User: What is the target?

Advisor: It is a protein from Candidatus Shapirobacteria that contains an RNA polymerase sigma-70 region 2 domain. The site is mostly helical and rich in acidic side chains, with a hydrophobic patch and a short loop.

User: The target sequence is: MTISKQIPNNKLQNTISDEEIIKMVVAGDEEKYGKIISRYEKRLKGFIKKLIGNNLEVDDIVEDSLILAYQNLRGFDAKQQFSSWILRIAHNKTVDYIKKKKPKLVGDDEITNYELRMKTKV

The starting antibody Fv, VH and VL, is: VH: QVQLQQSGGGSVKPGGSLKLSCSASGFFGLKPRVSWVRQTPEKRLEWVASMEKDDTEYYPDTVKGRFTISRDTVKNIVYLQMSSLRSEDTAMYYCVRRYSHQVYWGQGTTVTVSS VL: DVLLTQTPLSLPVSLGEQASISCRSSQSLVDSYGNTRFEWYLQKPGQSPKLLIYKVSNRFSGVPDRFSGSGSGTDFTLKISRVEAEDLGIYYCFQTLNGRATFGGGTKLEIK

A model of the two together, with the target as the first chain:
């Protein structure tokens, strides 16, 4: 039985899913990862700024996250949303940054508070 | 993988000019910090130019005013324009791309400045 | 600019010995965010330099755990716990504070 074909014109025709892009990259079309970078660079920056404020390291954490995601694309479960997967990578990289700053910023209690805020985030 | 390919080296007389090129292959769209590092015949490594992600340029006093770093983001190529060359500029020149702590070096290009 | 003074300039060792290389900076390499902008590189014969250690003590991917870095804002040490033949070459310390950069003078690690 055919389901309705009423799809909003042009929006769906011009949107390739992240998961389809990842399949192309894994199959050898590595330049397609540029589309993922374009889609996520600002979103990752905003997400990381929410956690650690406006900081010069924000751009480095964005880069680390995009590179780590690229290196581990074969481990991505295509049944899950790529957006959730790359945001988890960025979260983990941000936590790594907080832990490396521990002697400079605060004692263990403040690092625990950062971790608690990250766990309670929707 | 990012891979760097250099070109444009050679021999020139003092006072001459050369333009070095460094192209990258691999994924695009992620803008690096770029730099040029030279290695003298005595095996000393010397930084000679860098360009930040916002295109801010930095140079040591030894080459300031004589060397210019630039890039073509469409072709993904980094350049080093060298002018007023001196014998002490003789070295192996490396381009370097940095993405956070991922550091990629080119294969090196020899520049020889002699009469 | 920042001056890096590296010692020794030449370090002959026997295979299996520990090696220790020092680098001293003319000023603190700690940036305003608490990161220490200090690295170690190895250049093997016929190759480009390769990153070994970043931010003082973090081993780069694939670097064996016999390499360790330590130090503080001006004094840094690279140790190789048991030298192997593949470790031979020239070691350079490196700083990149505020967009500028300096290398140490190099330490040639060679077999006695």
């Amino acid at each position: 039985m055919t389901i309705s074909k009423q799809i909003p014109n042009n929006k769906l025709q011009n949107t390739i899913s992240d998961e389809e892009i990842i399949k192309m990259v894994v199959a050898g079309d590595e330049e397609k990862y540029g589309k993922i970078i374009s889609r996520y660079e600002k979103r990752l920056k905003g997400f990381i700024k929410k956690l650690i404020g406006n900081n010069l390291e924000v751009d480095d954490i964005v880069e680390d996250s995009l590179i780590l995601a690229y290196q581990n694309l074969r481990g991505f479960d295509a049944k899950q949303q790529f957006s959730s997967w790359i945001l988890r990578i960025a979260h983990n990289k941000t936590v790594d940054y907080i832990k490396k700053k521990k002697p400079k910023l605060v004692g263990d209690d403040e690092i625990t508070n950062y971790e608690l805020r990250m766990k309670t985030k929707v | 993988q990012v891979q760097l390919q250099q070109s444009g080296g050679g021999s020139v007389k003092p006072g001459g000019s050369l333009k070095l090129s460094c192209s990258a292959s691999g994924f695009f769209g992620l803008k690096p910090r770029v730099s040029w590092v030279r290695q003298t015949p005595e095996k000393r490594l010397e930084w000679v130019a860098s360009m930040e992600k916002d295109d801010t340029e930095y140079y040591p006093d030894t080459v300031k005013g004589r060397f210019t770093i630039s890039r073509d983001t469409v072709k993904n190529i980094v350049y080093l324009q060298m002018s007023s060359l001196r014998s002490e500029d003789t070295a192996m020149y490396y381009c370097v791309r940095r993405y956070s702590h991922q550091v990629y070096w080119g294969q090196g290009t020899t520049v020889t400045v002699s009469s | 600019d920042v001056l890096l003074t590296q010692t020794p300039l030449s370090l002959p060792v026997s295979l299996g010995e520990q090696a220790s290389i020092s680098c001293r900076s003319s000023q603190s390499l700690v940036d305003s965010y608490g990161n220490t902008r200090f690295e170690w590189y190895l250049q093997k014969p016929g190759q480009s330099p390769k990153l070994l250690i970043y931010k003082v003590s973090n081993r780069f991917s694939g670097v064996p755990d016999r390499f360790s870095g330590s130090g503080s804002g001006t004094d840094f040490t690279l140790k190789i716990s048991r030298v192997e033949a593949e470790d031979l070459g020239i070691y350079y310390c490196f700083q990149t504070l505020n967009g500028r950069a300096t290398f140490g003078g190099g330490t040639k690690l060679e077999i006695k």

How does it sit, and how are swaps judged?

Advisor: Structures and outcomes alike are computed, not measured, with each effect coming from a comparison of modelled interfaces. Numbering is sequential along each chain. VH Leu30, Tyr99 and Gln102 gather on target Ile67, VH Phe27 meets target Tyr70, and VH Ser100 hydrogen-bonds to target Glu63 and Asp64. VL CDR-L1 reaches target Leu56 and Glu57.

User: What happens with VH K53R and VL N58D?

Advisor: Predicted binding is stronger, making this the running best. In CDR-H2, VH Lys53 pairs only with target Glu63, while arginine's broader charged tip also bridges to target Asp60 and lies against Asp59. In CDR-L2, VL Asn58 just grazes target Lys100, whereas aspartate forms a salt bridge. VL Asn35 also switches its hydrogen bond from target Glu57 to Tyr97. Better charge pairing plausibly helps on both chains.

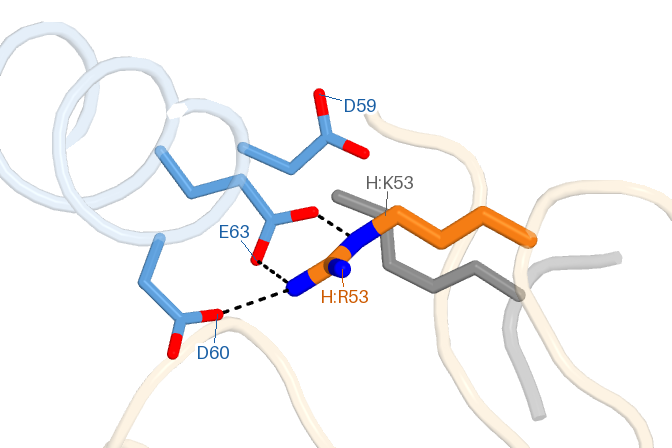
VH K53R beside target Asp59, Asp60 and Glu63, with the old side chain gray, the new one orange and target residues blue. Dashes in these pictures mark polar contacts in a single prediction; some don't hold up in repeat predictions, and the text doesn't count them.

User: And adding VH V34L, VH Q102Y and VL R37Y?

Advisor: The trio gives stronger predicted binding and is carried forward. VH position 34 has no lasting target contact either way, and VH Tyr102 in CDR-H3 rests on target Ile67 as glutamine does. In CDR-L1, VL Tyr37 trades arginine's salt bridges with target Glu57 and Asp60 for a hydrogen bond to Glu57. VH Arg33 loses its bridge to target Asp60 too, so the contacts don't readily explain the gain.

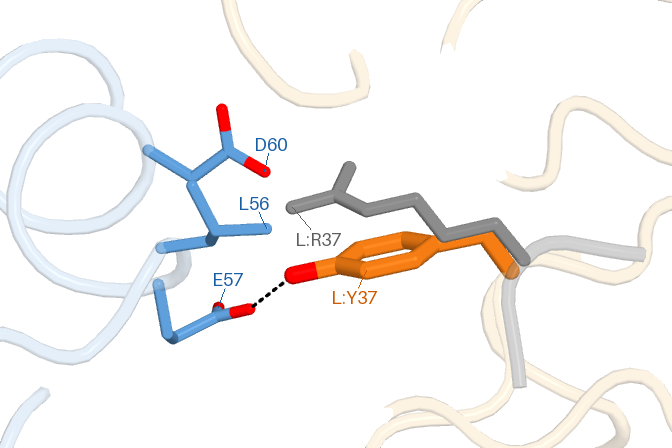
VL R37Y with target Leu56, Glu57 and Asp60.

User: What about VH F28I, VH Y102H and VL Y33D?

Advisor: Predicted binding is much weaker, so the running best stands. In CDR-H1, VH Phe28 touches target Tyr33 and Tyr70, but isoleucine keeps only Tyr70. VL Asp33 shifts to target Leu56, giving up tyrosine's hold on the loop at target Asn54 and Asn55, and VH Arg53 loses target Asp60. These losses seem to outweigh a new hydrogen bond from VH His102 to target Asp64.

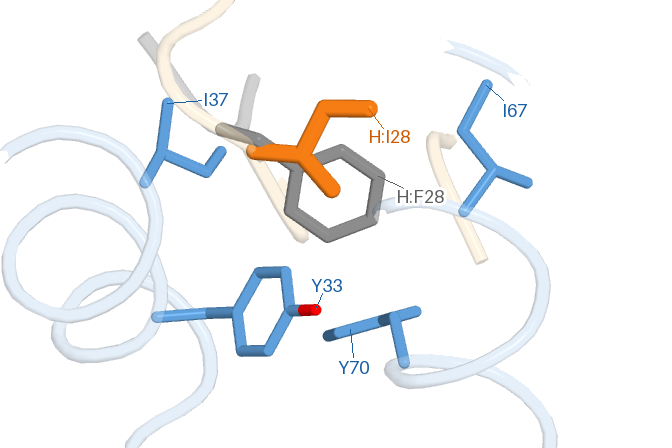
VH F28I with target Tyr33, Ile37, Ile67 and Tyr70.

User: How do VH Y99W, VH S100T and VL D58L fare?

Advisor: They leave predicted binding far weaker, with no reliable placement on the target. In the running best, VH Tyr99 lies on target Ile67, and VH Ser100 sits against target Asp60 and Glu63. Larger side chains may crowd this helix, and VL Leu58 cannot form the salt bridge to target Lys100.

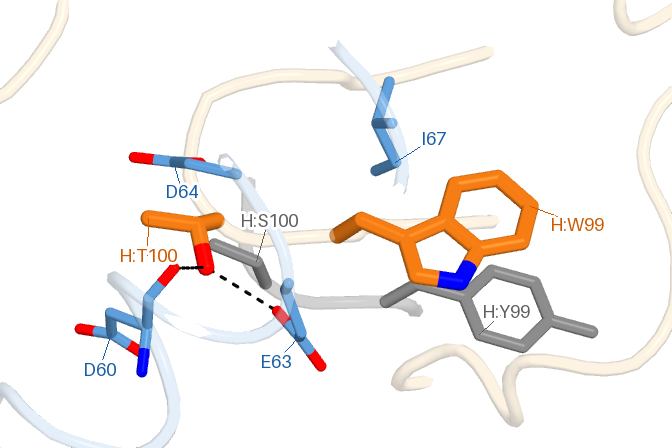
VH S100T and Y99W with target Asp60, Glu63, Asp64 and Ile67.

User: What does VH E52Q do alone?

Advisor: It makes predicted binding stronger and joins the running best. Neither side chain at this CDR-H2 position keeps a target contact, yet VH Arg33 regains its bridge to target Asp60 and VH Phe27 picks up target Tyr33. The effect looks indirect: removing a negative charge may ease the approach to an acidic surface.

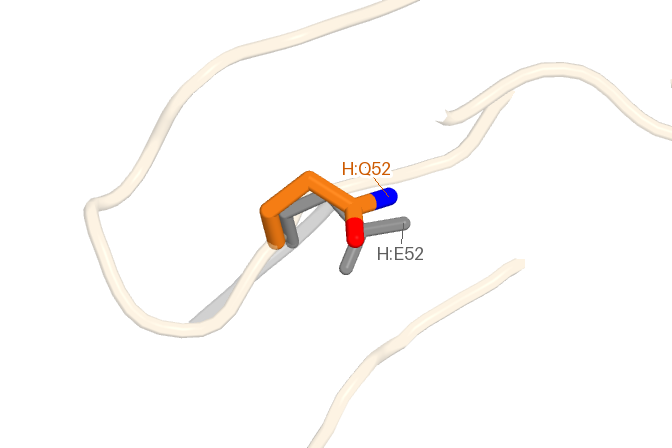
VH E52Q, with no target residue near enough to draw.

User: And VH F28Y, G29E and K31S, all in CDR-H1?

Advisor: Stronger predicted binding makes this the running best. VH Gly29 only brushes target Ile37 and Glu41, while glutamate settles against target Gly34 and Ile37. VH Tyr28 has less contact with target Glu31 than phenylalanine does, and VH position 31 stays marginal to target Glu63. VH Ser100 and His101 trade hydrogen bonds with target Asp64 for packing, and VH Ser100 bonds to the target Asp60 backbone. The added packing may help, but no swap is isolated.

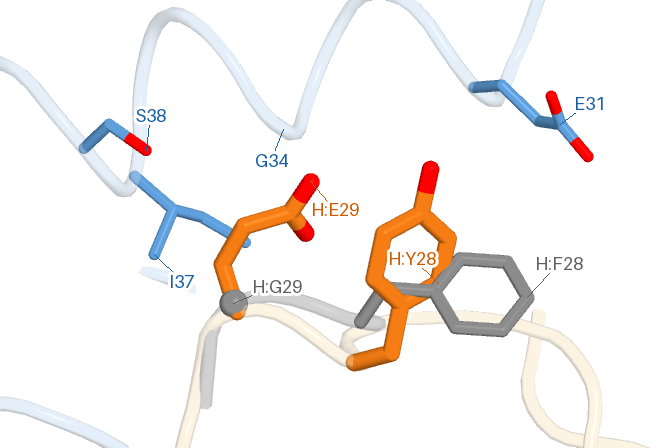
VH G29E and F28Y with target Glu31, Gly34, Ile37 and Ser38.

User: What comes of VL N35Y, Y54G and R59W?

Advisor: Predicted binding is much weaker, and no dependable complex emerges. VL Asn35 hydrogen-bonds to target Asn55 and Tyr97, an arrangement a bulky ring may not reproduce. VL Tyr54, in the framework, and VL Arg59 lack stable target contacts, though replacing them could unsettle the nearby loops.

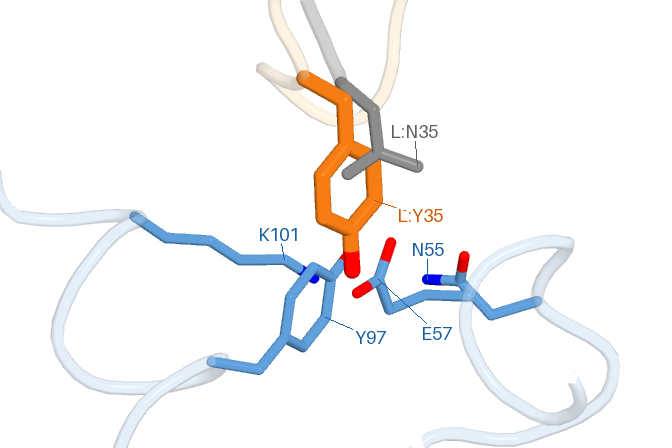
VL N35Y with target Asn55, Glu57, Tyr97 and Lys101.

User: What about VL D58N by itself?

Advisor: This candidate has weaker predicted binding and is set aside. The salt bridge to target Lys100 becomes a hydrogen bond, and VH Phe27 loses target Tyr33. Since the two side chains are nearly the same shape, the negative charge is probably what matters.

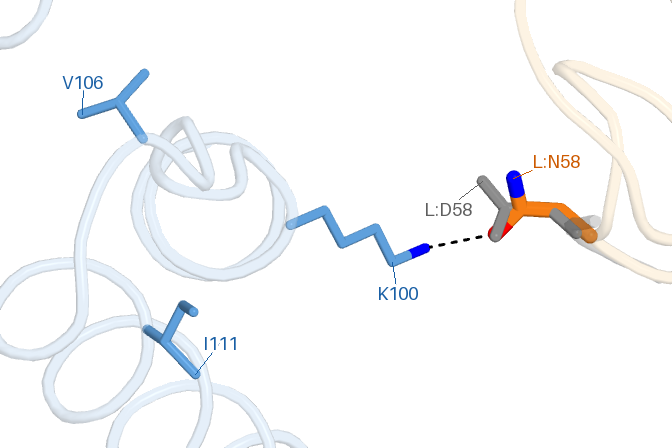
VL D58N with target Lys100, Val106 and Ile111.

User: And VH E29S, VH R53Y and VL K55E?

Advisor: The result is far weaker predicted binding, without a trustworthy pose. VH Tyr53 lacks the charge that pairs arginine with target Asp60 and Glu63. VL Lys55 in CDR-L2 bridges to target Glu57, which glutamate would likely repel. VH Ser29 also offers less to pack against target Gly34 and Ile37.

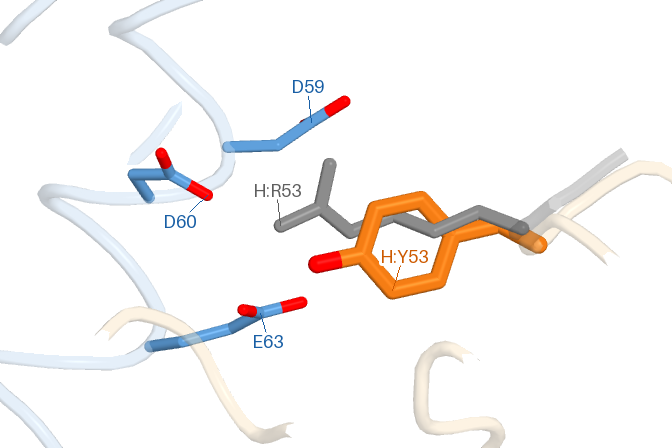
VH R53Y with target Asp59, Asp60 and Glu63.

User: How does VH E29K with VL Y33N compare?

Advisor: Predicted binding is weaker, so neither is kept. VH Lys29 retains target Gly34 but loses Ile37. VL Asn33 still touches target Asn55 and gains a backbone hydrogen bond with target Lys101, but drops tyrosine's bond to the target Asn54 backbone. Either loss could be responsible.

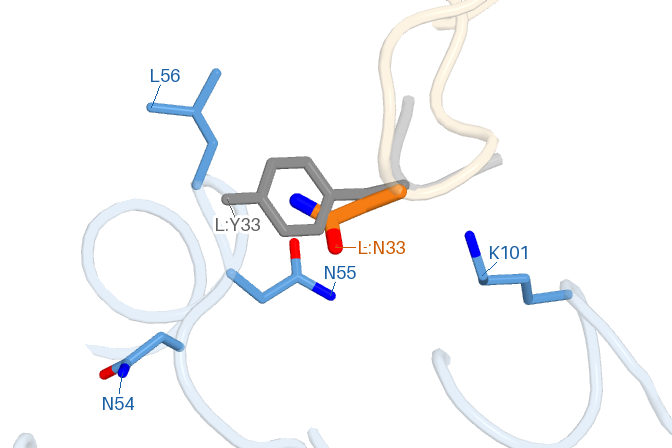
VL Y33N with target Asn54, Asn55, Leu56 and Lys101.

User: What if VL Y33D is paired with VL D58N?

Advisor: Predicted binding is much weaker, and the placement becomes uncertain. VL D58N alone costs less, which points to added harm from VL Y33D. Aspartate probably cannot match tyrosine's reach to target Asn54 and Asn55, and it adds negative charge near target Glu57.

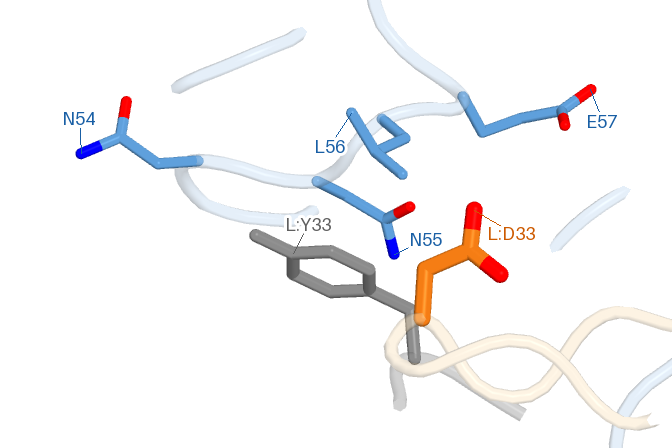
VL Y33D with target Asn54, Asn55, Leu56 and Glu57.

User: What does VH S100Y do?

Advisor: This one swap makes predicted binding far weaker and leaves no credible pose. VH Ser100 nestles against target Asp60 and Asp64, hydrogen-bonding to the Asp60 backbone and, through its own backbone, to target Glu63. So close to the helix, there is probably no room for a ring.

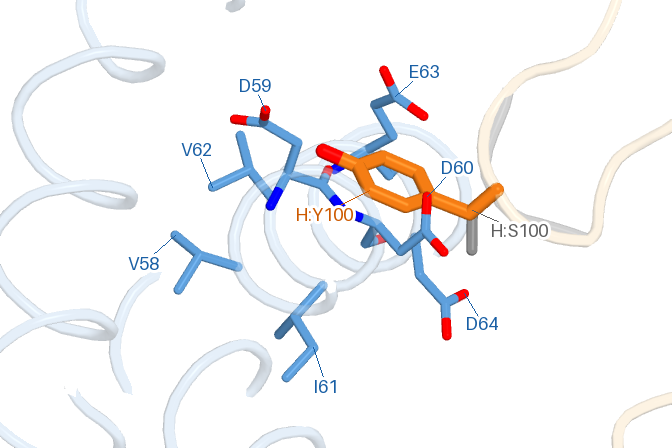
VH S100Y beside target residues Val58 through Asp64.

User: And VL Y33F, Y37T and K55R?

Advisor: Predicted binding is again much weaker, with the complex poorly defined. VL Phe33 lacks the hydroxyl available for bonding to target Asn54, and VL Thr37 may be too short to reach target Glu57. VL Arg55 keeps the charge that suits target Glu57 but changes its geometry. Their separate effects are unknown.

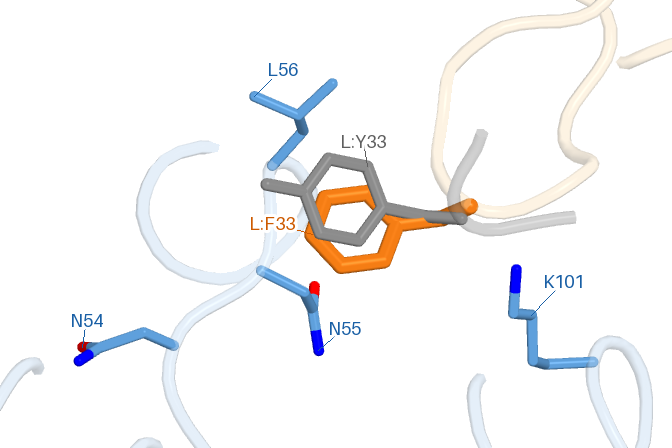
VL Y33F with target Asn54, Asn55, Leu56 and Lys101.

User: How about VH F27A, VH S100T and VL Y33F?

Advisor: Together they give far weaker predicted binding and no settled pose. VH Phe27 spans target Tyr33, Ile67 and Tyr70, a patch alanine could hardly cover. VH Thr100 adds a methyl group close to target Asp60 and Asp64, and VL Phe33 again puts the bond to target Asn54 at risk.

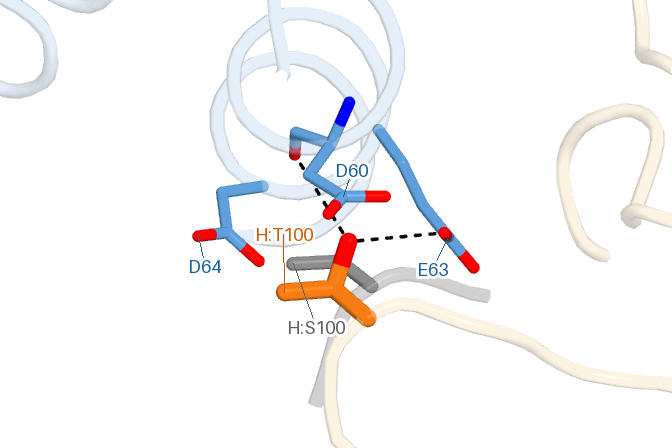
VH S100T with target Asp60, Glu63 and Asp64.

User: What happens with VH Y99F, VH Y102H and VL Y54K?

Advisor: Predicted binding is much weaker, and the pose is unreliable. VH Tyr99 lies against target Glu63 and Ile67, while VH Tyr102 covers target Ile67 and hydrogen-bonds to Asp64. Histidine manages both of the latter contacts in an earlier candidate, so the cause is unclear and could involve the VL framework swap.

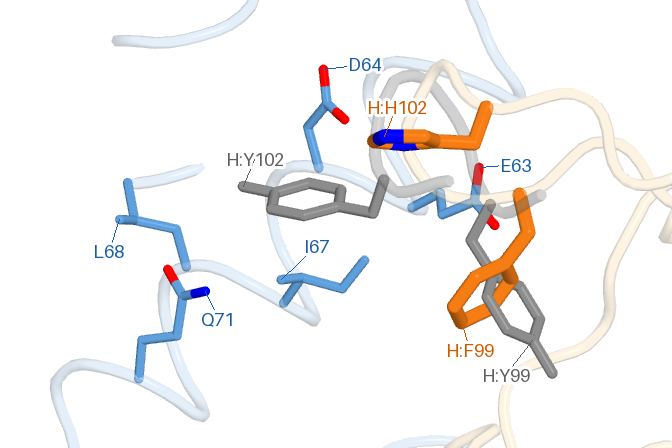
VH Y99F and Y102H with target Glu63, Asp64, Ile67, Leu68 and Gln71.

User: And VH L30E with VL D58W?

Advisor: The pair yields far weaker predicted binding, with no convincing placement. VH Leu30 touches target Ile37 and Glu63, so glutamate would put a charge beside both a hydrophobic residue and another acid. VL Trp58 cannot keep the salt bridge to target Lys100.

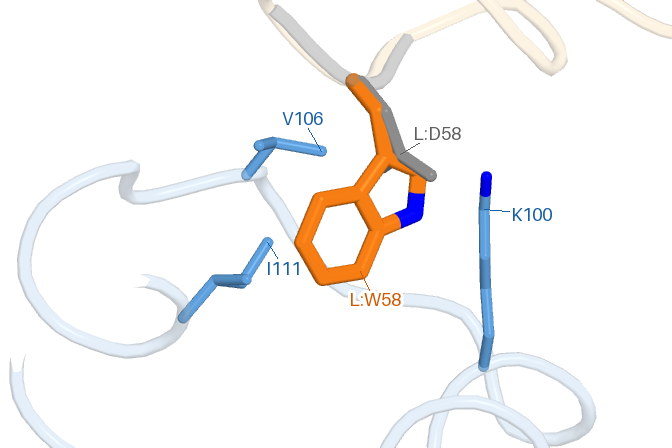
VL D58W with target Lys100, Val106 and Ile111.

User: What about VH F27M, VH Y102L and VL Y54W?

Advisor: Much weaker predicted binding follows, and the model cannot place the Fv with confidence. VH Met27 stays hydrophobic but loses the flat ring lying on target Tyr33, Ile67 and Tyr70. VH Leu102 cannot repeat tyrosine's hydrogen bond to target Asp64. VL Trp54 enlarges a framework residue and might contribute indirectly.

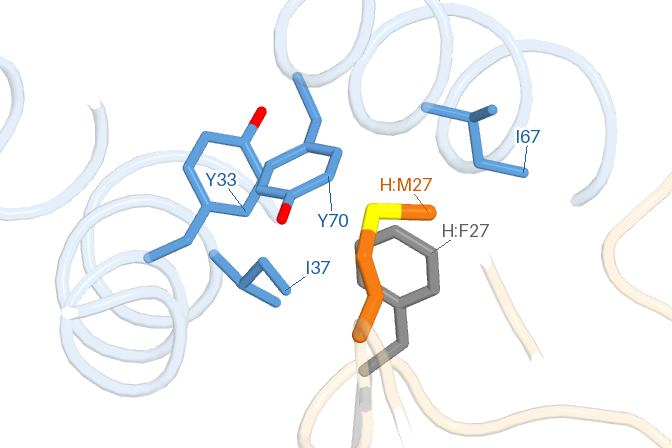
VH F27M with target Tyr33, Ile37, Ile67 and Tyr70.

User: Which design is best overall?

Advisor: It is the one carrying VH F28Y, G29E, K31S, V34L, E52Q, K53R and Q102Y with VL R37Y and N58D. Its modelled interface is confident, and its predicted binding is much stronger than the start's.

Its sequences are: VH: QVQLQQSGGGSVKPGGSLKLSCSASGFYELSPRLSWVRQTPEKRLEWVASMQRDDTEYYPDTVKGRFTISRDTVKNIVYLQMSSLRSEDTAMYYCVRRYSHYVYWGQGTTVTVSS VL: DVLLTQTPLSLPVSLGEQASISCRSSQSLVDSYGNTYFEWYLQKPGQSPKLLIYKVSDRFSGVPDRFSGSGSGTDFTLKISRVEAEDLGIYYCFQTLNGRATFGGGTKLEIK

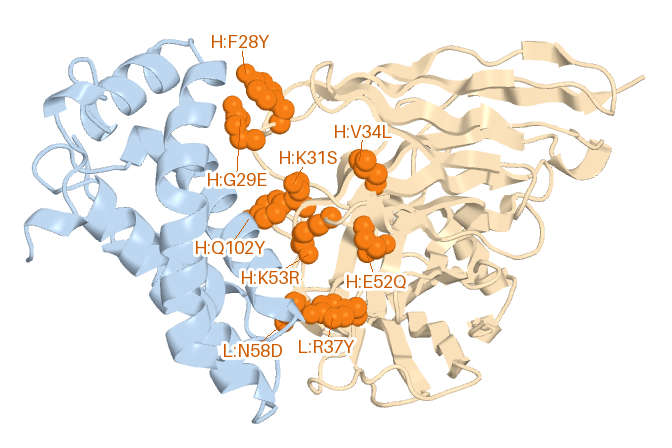
The whole final complex, target pale blue and binder pale orange, with side chains that differ from the start as orange spheres.

User: What does this target want from a binder?

Advisor: The predictions favor matched charges: VH Arg33 and Arg53 at target Asp60 and Glu63, VL Lys55 at target Glu57, and VL Asp58 at target Lys100. They also favor aromatic rings at VH 27, 99 and 102 around target Ile67, with VH Glu29 and Leu30 against target Ile37. Hydrogen-bonding side chains complete the interface, with VL Tyr33, Asn35 and Tyr37 reaching target Asn54, Asn55, Tyr97 and Glu57.

Single swaps give the clearest guidance, favoring small serine at VH 100, neutral glutamine at VH 52 and acidic aspartate at VL 58; the other preferences are inferred from contacts and grouped swaps. The predictions argue against bulk at VH 100, lost salt bridges at VL 58 and, more tentatively, stripping those aromatic rings or pointing acids at the target's acidic patch.